The target is a BON domain-containing protein from Chitinophagaceae, possibly a single domain of it.

Target sequence: MSSSDFDKHSEELQEKVRLSREAFEIATQLGMKLRTRFQIADLNVAATIQQELVITGRIKSETEREEIMQFLYTEMPGWHINLNLSSVQE

Starting antibody Fv, with its heavy (H:) and light (L:) chains each numbered sequentially: VH: QVQLQQSGAELARPGASVKLSCKASGYIFTSGWMQWLKQRPGQGLEWIGAINPYNGDTKFTQKFKDKATLTADKSSTTAYMQLSSLASEDSAVYYCARGYGLRPYLAYWGQGTTLTVSS VL: QAVVTQESALTTSPGETVTLTCRSSTGAVTEDHYANWVQEKPDHLFTGLIGGTSNRLPGVPARFSGSLIGDKAALIITGAQTEDEAIYFCALSYIGHWVFGGGTKLTVL

Computed backbone of the complex, before any changes:
Amino acid sequence: MSSSDFDKHSEELQEKVRLSREAFEIATQLGMKLRTRFQIADLNVAATIQQELVITGRIKSETEREEIMQFLYTEMPGWHINLNLSSVQE
Amino acid sequence: QVQLQQSGAELARPGASVKLSCKASGYIFTSGWMQWLKQRPGQGLEWIGAINPYNGDTKFTQKFKDKATLTADKSSTTAYMQLSSLASEDSAVYYCARGYGLRPYLAYWGQGTTLTVSS
Amino acid sequence: QAVVTQESALTTSPGETVTLTCRSSTGAVTEDHYANWVQEKPDHLFTGLIGGTSNRLPGVPARFSGSLIGDKAALIITGAQTEDEAIYFCALSYIGHWVFGGGTKLTVL
């Protein structure tokens, strides 16, 4: 690996770290908004540097799932959303 | 330094197809969507759609859904837009653009590709 | 289909503060429209200035700021410079689909 190739590889790694930090911040902020607006037990929000969003947890009904999905479409334009919520009938 | 290098001017006949390219450098190609836009004289800017180079997902306005096909090649870090069934209203300057980081912003733009459709 | 409306032209002088606006036909512009401001200079040189209503993009001079004013998105240039003479486009997101305004031609005399 030449000196030029080493510098390029180092710059790429630094950019991945920066993007990973941004993804973590985005997931954290989204998690706080979800907890404020919805009743989701065991909520977990993860985001990738490829703009994939994975949300897990438990909700009371399927009606709430649709409301959450509409909120996510508004809040996260351009993200691929994997919404994995389970529900318990009451 | 983010750079989006677009392919050169195109001249096409009505009914033909053309494939425009947008070579990306200076960032992680798969970390954001590539946007495509159309500018006609006196018509302003129109958003055509976007592609996620990581998984190939696409979005389009209804107007362009049957007109444009978006693809991306990770190995060459190049996005493509194919325009089909060309007509005179397809004559325009076409741009690729992308965001900053993971945000859906219109931060970085290519230099544009001029397409002329004439008989 | 939503329509985004901007002033067609504005004239200012070096050192003055000028405000460009961006209106949505669907109602008030909110943070959920992710208003973007983009500058076009000759020949087809496009640069992003503001994203998500108020976020200044890297390398953009501090004299550019964005906000919501009333029912509109606004681009504010505080202390305009002669090099700010350009066309400024507003773009609003409607659930991930962008709609552009017609652009404002800013002249700095």

All structures and outcomes here came from computational prediction, and none was measured in an experiment.

The first candidate was L:I95→S, in CDR-L3, where the isoleucine lay against target Y73 (residues without a prefix are the target's). It ranked level with the starting design, which remained the current lead. Serine only grazed Y73. Elsewhere, H:W33 gained contact with Q51 and H80, H:N52 hydrogen-bonded to the Q50 backbone, and H:I28 left L19. Either the isoleucine contributed little or these shifts offset its loss.

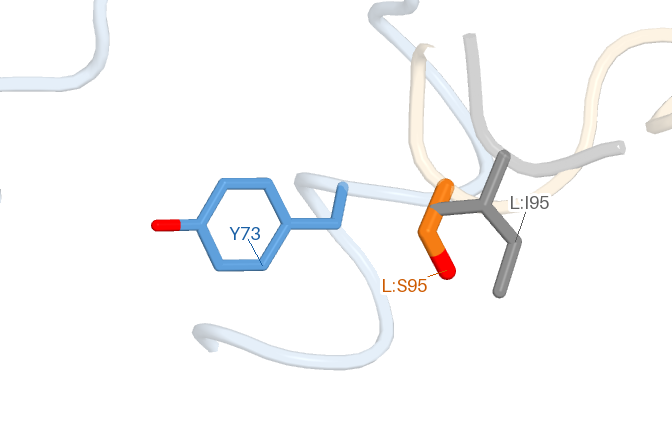
L:I95→S beside target Y73, with the old side chain in gray, the new one in orange and target residues in blue. The close-ups each come from a single predicted structure, whose polar contacts are dashed; the text counts only contacts that most of the models share.

L:S93→M replaced a CDR-L3 serine that just brushed P77. Predicted affinity was about the same, and the change was not kept. Methionine did pack against P77, but the gain may have been too small to pay for ordering a flexible side chain.

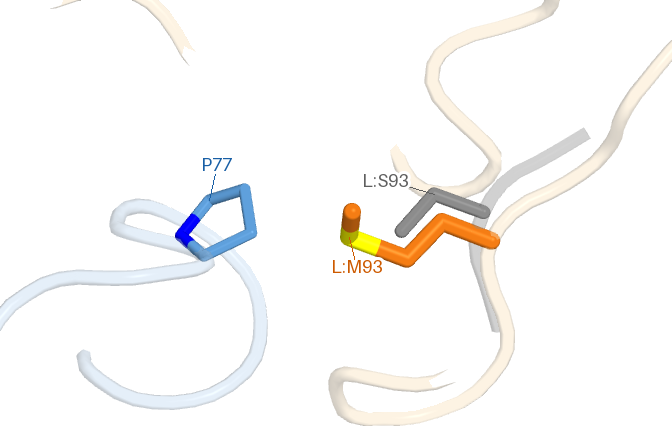
L:S93→M with target P77.

H:L102→G removed a CDR-H3 side chain nestled among helix residues L19, E22, A23 and I26 and loop residues I49 and W79. The leucine's backbone also hydrogen-bonded to E22 and Q51. The modelled interaction got far weaker, and the candidate was dropped. No reliable binding arrangement emerged, so its contacts could not be read. Glycine presumably left this largely hydrophobic pocket empty and loosened the loop.

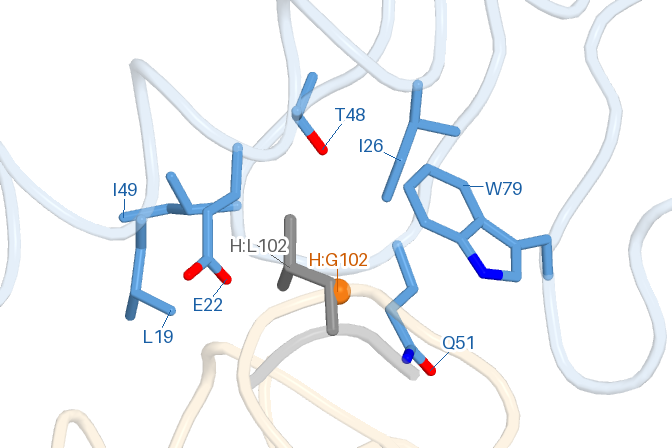
H:L102→G with target L19, E22, I26, I49, Q51 and W79.

In CDR-L1, L:Y34→F altered a tyrosine that rested on P77 and hydrogen-bonded to the E75 backbone. This candidate ranked higher and became the current lead. Phenylalanine kept the P77 contact without the hydrogen bond. The ring was probably the useful part, while the hydroxyl may have cost more to strip of water than its bond returned.

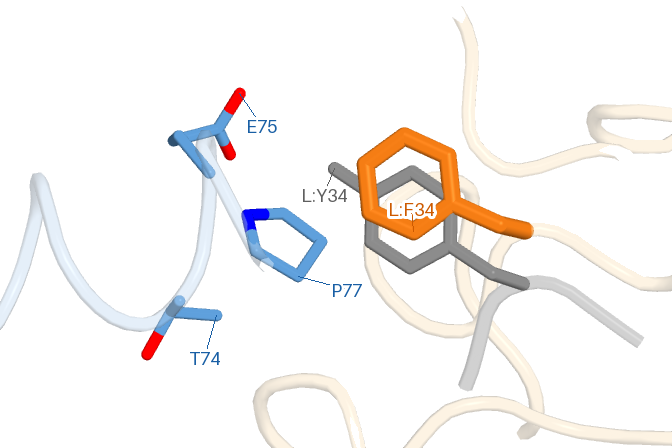
L:Y34→F with target T74, E75 and P77.

Next came H:W33→Y in CDR-H1, where tryptophan lay on G78 and hydrogen-bonded to its backbone. The change was predicted to stabilize the complex and was carried forward. Tyrosine lost that bond but packed against Q51, G78 and W79, and its backbone bonded to Q51. In CDR-H2, H:N52 bonded to the Q50 backbone, H:N55 bonded to E52 and H:D57 packed on H80, although H:L102 left I26. The smaller ring may have let the neighbouring loop settle closer to the target.

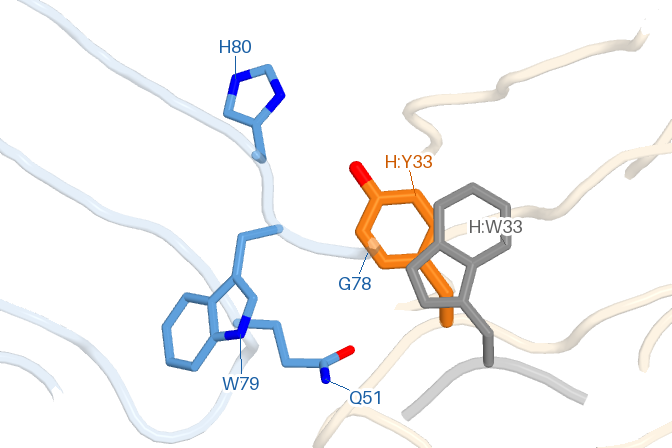
H:W33→Y with target Q51, G78, W79 and H80.

L:G96→N added a side chain at a CDR-L3 glycine in light contact with Y73 and P77. The ranking hardly moved, so the current lead stayed. Asparagine only skimmed Y73 and G78, apparently finding no partner for its amide. New contacts of H:K59 with G78 and L:I95 with T74 brought no net benefit.

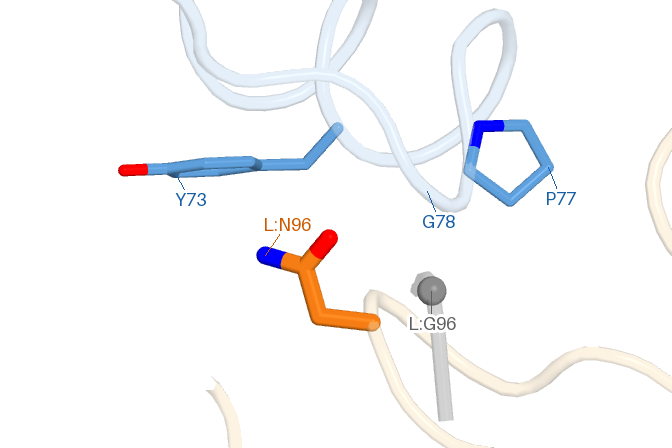
L:G96→N with target Y73, P77 and G78.

H:Y33→F took the hydroxyl off the ring lying against Q51, G78 and W79. Predicted affinity was lower, and tyrosine stayed. Phenylalanine made the same contacts, but H:D57 left H80 and H:K59 lost its hydrogen bond to the W79 backbone. H:S31 gained a bond to the I49 backbone and H:L102 returned to I26, evidently without compensating. The hydroxyl may have helped indirectly, by positioning CDR-H2.

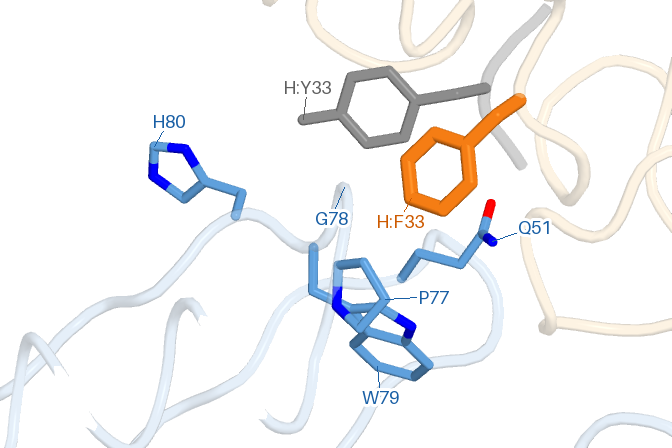
H:Y33→F with target Q51, G78, W79 and H80.

L:I95→M returned to the isoleucine on Y73. The modelled interaction got stronger, making this the current lead, with L:F34 and H:Y33 retained. Methionine held on to Y73 and also reached Q70, about a turn away on the same helix. Since shortening this residue to serine had made little difference, the benefit likely came from the extra reach of a long, unbranched side chain.

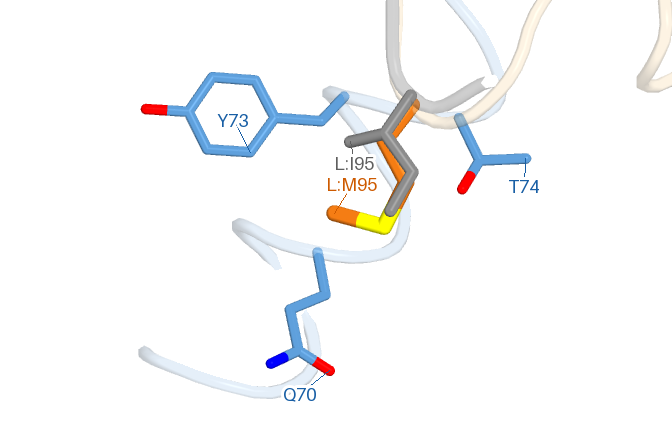
L:I95→M with target Q70, Y73 and T74.

H:G32→P changed a CDR-H1 glycine that had only a glancing contact with Q51. It ranked far lower and was discarded. Proline packed against Q50 and Q51, but the backbone-to-backbone hydrogen bond between L:G96 and Y73 disappeared. Proline restricts the backbone where glycine allows great freedom, so it may have strained the loop carrying H:Y33 and shifted the whole fit.

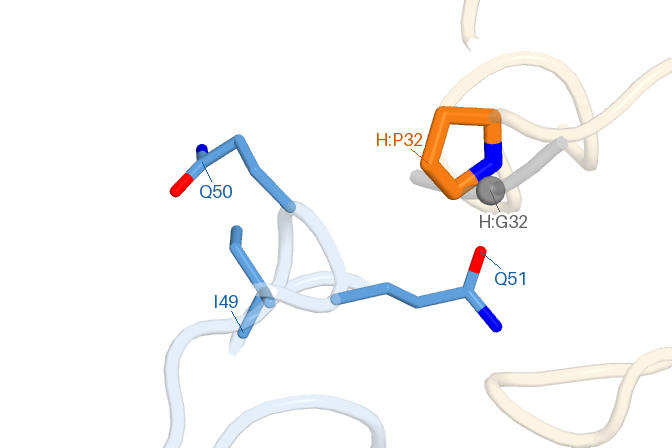
H:G32→P with target I49, Q50 and Q51.

With H:P104→I, the change fell on a CDR-H3 proline that sat against P77. It was expected to hurt binding and was not adopted. Isoleucine touched both P77 and G78, and H:K59 also reached G78. However, L:M95 lost Q70 and L:G96 lost its bond to Y73. Proline's compact, rigid ring probably held CDR-H3 in a shape that let the light chain seat properly.

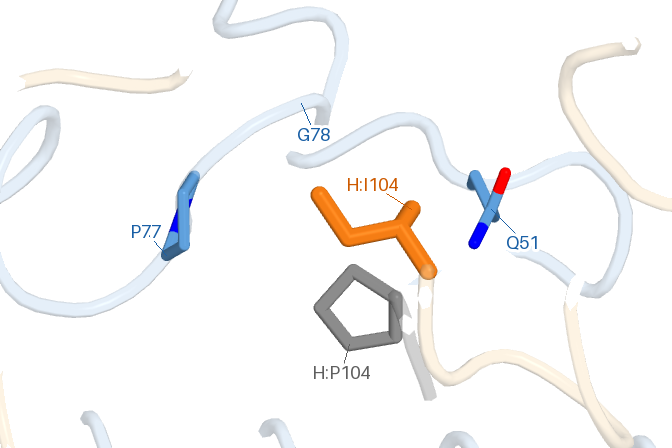
H:P104→I with target Q51, P77 and G78.

H:Y54→L exchanged a CDR-H2 ring that covered Q50 and E52 for an aliphatic side chain. Predicted affinity fell sharply, leaving the current lead in place. Leucine touched only Q50, and the L:G96 bond to Y73 was again missing. A broad ring with a polar tip seems better suited to spanning these polar residues than a shorter, greasy group.

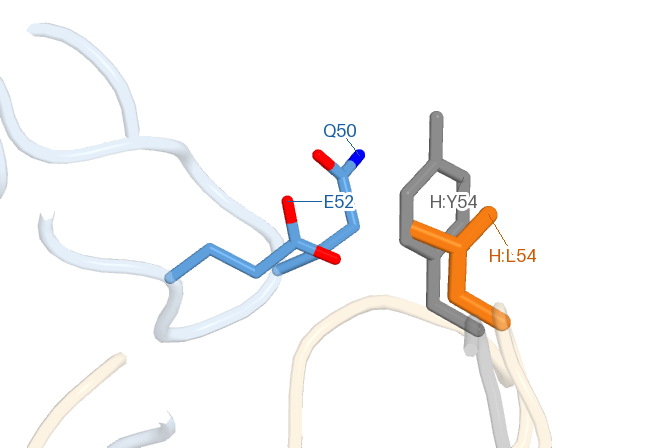
H:Y54→L with target Q50 and E52.

H:L102→N put a polar residue of similar size in the pocket. In the current lead, leucine packed against L19, E22, A23, I49, Q51 and W79, with backbone hydrogen bonds to E22, Q51 and W79. The change was predicted to destabilize the complex greatly and was set aside. Asparagine bonded to the L19 backbone but packed only on E22 and W79, and the backbone bond to W79 was gone. The new bond probably could not replace the lost hydrophobic burial.

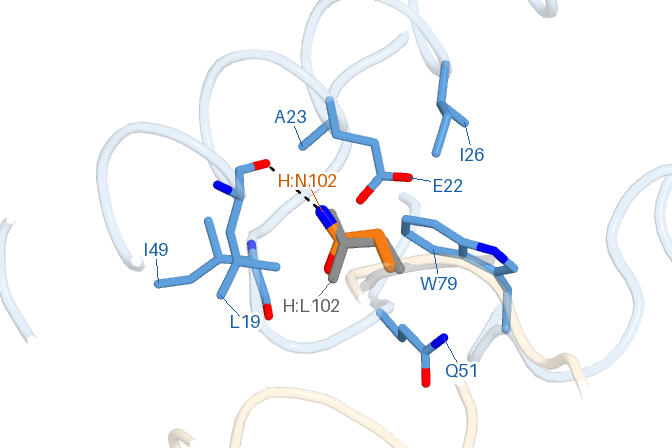
H:L102→N with target L19, E22, A23, I49, Q51 and W79.

H:L102→Y tried a large aromatic residue in place of the same pocket-filling leucine. This candidate ranked far below the current lead and was dropped. Tyrosine kept all the packing partners, added I26 and bonded to the I49 backbone, yet its own backbone lost the bonds to Q51 and W79. H:Y33 also left Q51, H:R103 left I26, and H:K59 lost its bond to W79. The ring was likely too bulky to fit without displacing its neighbours.

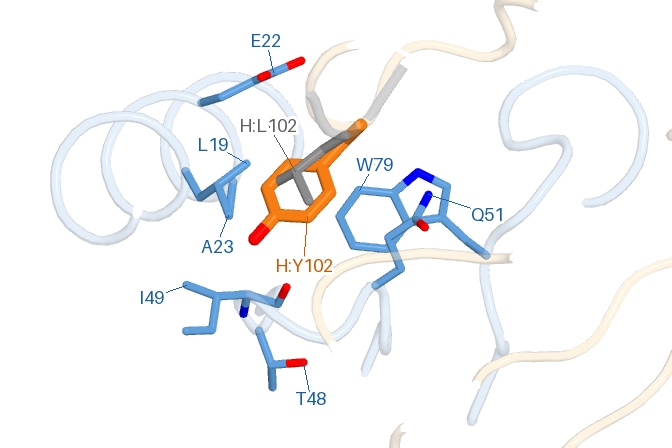
H:L102→Y with target L19, E22, A23, I49, Q51 and W79.

H:Y33→F was then tried with L:M95 present, in a complex where the tyrosine touched Q51, G78, W79 and H80. The modelled interaction became much weaker, so tyrosine was retained. Phenylalanine kept the backbone bond to Q51 but packed only on G78. H:D57 again left H80, and both H:K59 and H:L102 lost bonds to W79, while H:L102 regained I26. The recurring CDR-H2 losses supported an organizing role for the hydroxyl.

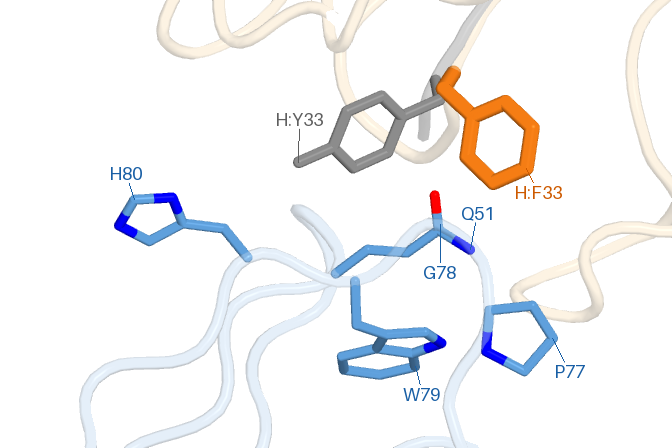
H:Y33→F with target Q51, G78, W79 and H80.

H:P104→R introduced a long, positively charged side chain at the proline resting on P77. Predicted affinity was far lower, and proline stayed. Arginine still touched P77 but formed no salt bridge with nearby E75. The H:D57 contact with H80 was lost, as were the bonds from H:K59 to W79 and L:G96 to Y73. As with isoleucine, extra bulk and lost rigidity may have unsettled both chains.

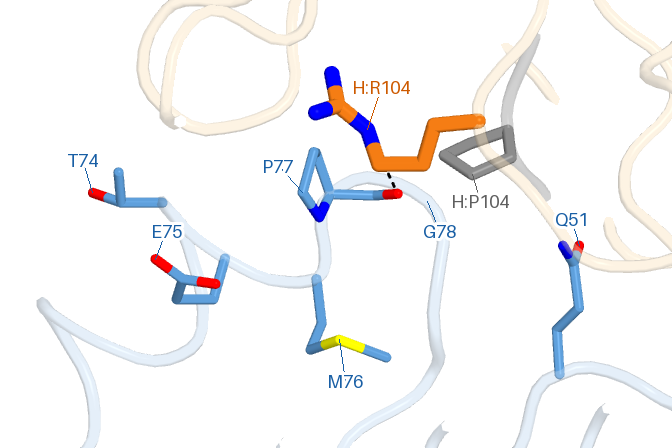
H:P104→R with target Q51, E75, P77 and G78.

H:Y33→H offered a smaller, polar ring in place of the tyrosine spanning Q51, G78, W79 and H80. It was expected to hurt binding considerably and was not kept. Histidine retained the backbone bond to Q51 and added hydrogen bonds to Q51 and the G78 backbone. It packed only on G78, however, and L:G96 lost its bond to Y73. Tyrosine's coverage of this patch seemed to matter more than added hydrogen bonds.

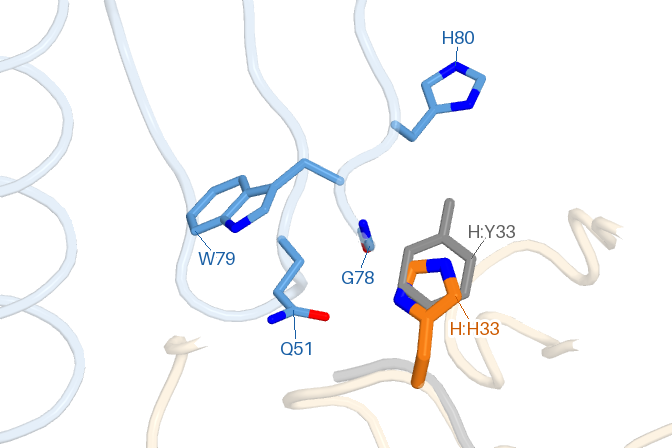
H:Y33→H with target Q51, G78, W79 and H80.

H:D57→A trimmed the CDR-H2 aspartate lying against H80. The candidate ranked far lower, and the current lead was unchanged. Alanine scarcely reached H80, and H:Y33 lost its packing on Q51. The carboxylate may have complemented the histidine and helped position H:Y33, though the contacts alone did not fully explain so large a drop.

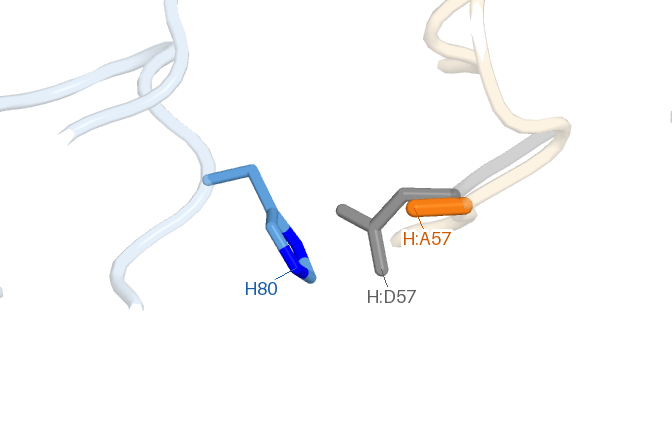
H:D57→A with target H80.

H:S31→N enlarged a CDR-H1 serine at the fringe of L19, I49, Q50 and Q51. The modelled interaction got weaker, and the change was not taken up. Asparagine packed against L19 and I49. Pressing an amide onto hydrophobic side chains without a hydrogen-bond partner was a plausible cost.

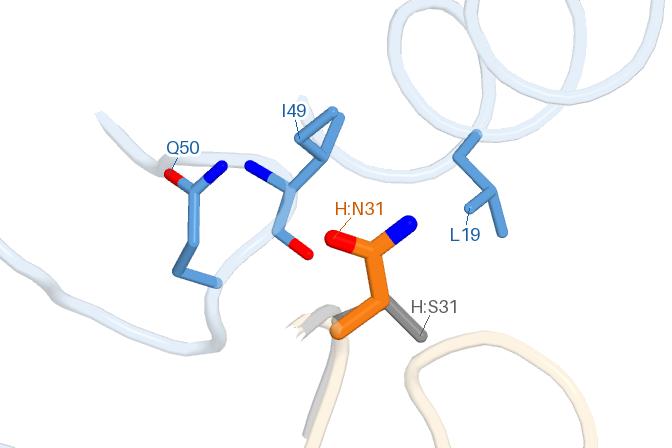
H:S31→N with target L19, I49 and Q50.

The best design overall carried H:W33→Y + L:Y34→F + L:I95→M. It ranked far higher than the starting design, and its interface was predicted with confidence.

Final sequence: VH: QVQLQQSGAELARPGASVKLSCKASGYIFTSGYMQWLKQRPGQGLEWIGAINPYNGDTKFTQKFKDKATLTADKSSTTAYMQLSSLASEDSAVYYCARGYGLRPYLAYWGQGTTLTVSS VL: QAVVTQESALTTSPGETVTLTCRSSTGAVTEDHFANWVQEKPDHLFTGLIGGTSNRLPGVPARFSGSLIGDKAALIITGAQTEDEAIYFCALSYMGHWVFGGGTKLTVL

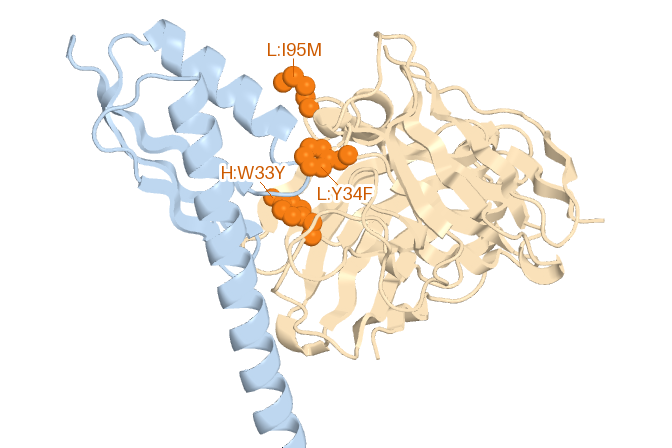
The whole final complex, with the target in pale blue, the binder in pale orange and the side chains that differ from the start as orange spheres.

Against this target, the predictions favor a medium-sized aliphatic anchor at H:102. Leucine filled the pocket formed by L19, A23, I49 and W79 while its backbone bonded to E22, Q51 and W79, and the adjacent H:R103 made a salt bridge with E22. Around Q50 to E52 and G78 to H80, they favor tyrosine at H:33 and H:54 and aspartate at H:57, alongside hydrogen bonds from H:N52, H:N55 and H:K59. For the light chain, they favor a nonpolar ring at L:34 against P77 and a long, flexible hydrophobic residue at L:95 reaching Q70 and Y73.

The predictions argue against emptying the H:102 pocket, overfilling it or making it polar, and against losing the ring size or hydroxyl of H:Y33. They also favor keeping H:G32 and H:P104, which probably shape their loops, and the small serine at H:31 beside L19 and I49. Added contacts or hydrogen bonds often brought no predicted gain, especially when bonds to the backbone of Y73 or W79 were lost in exchange.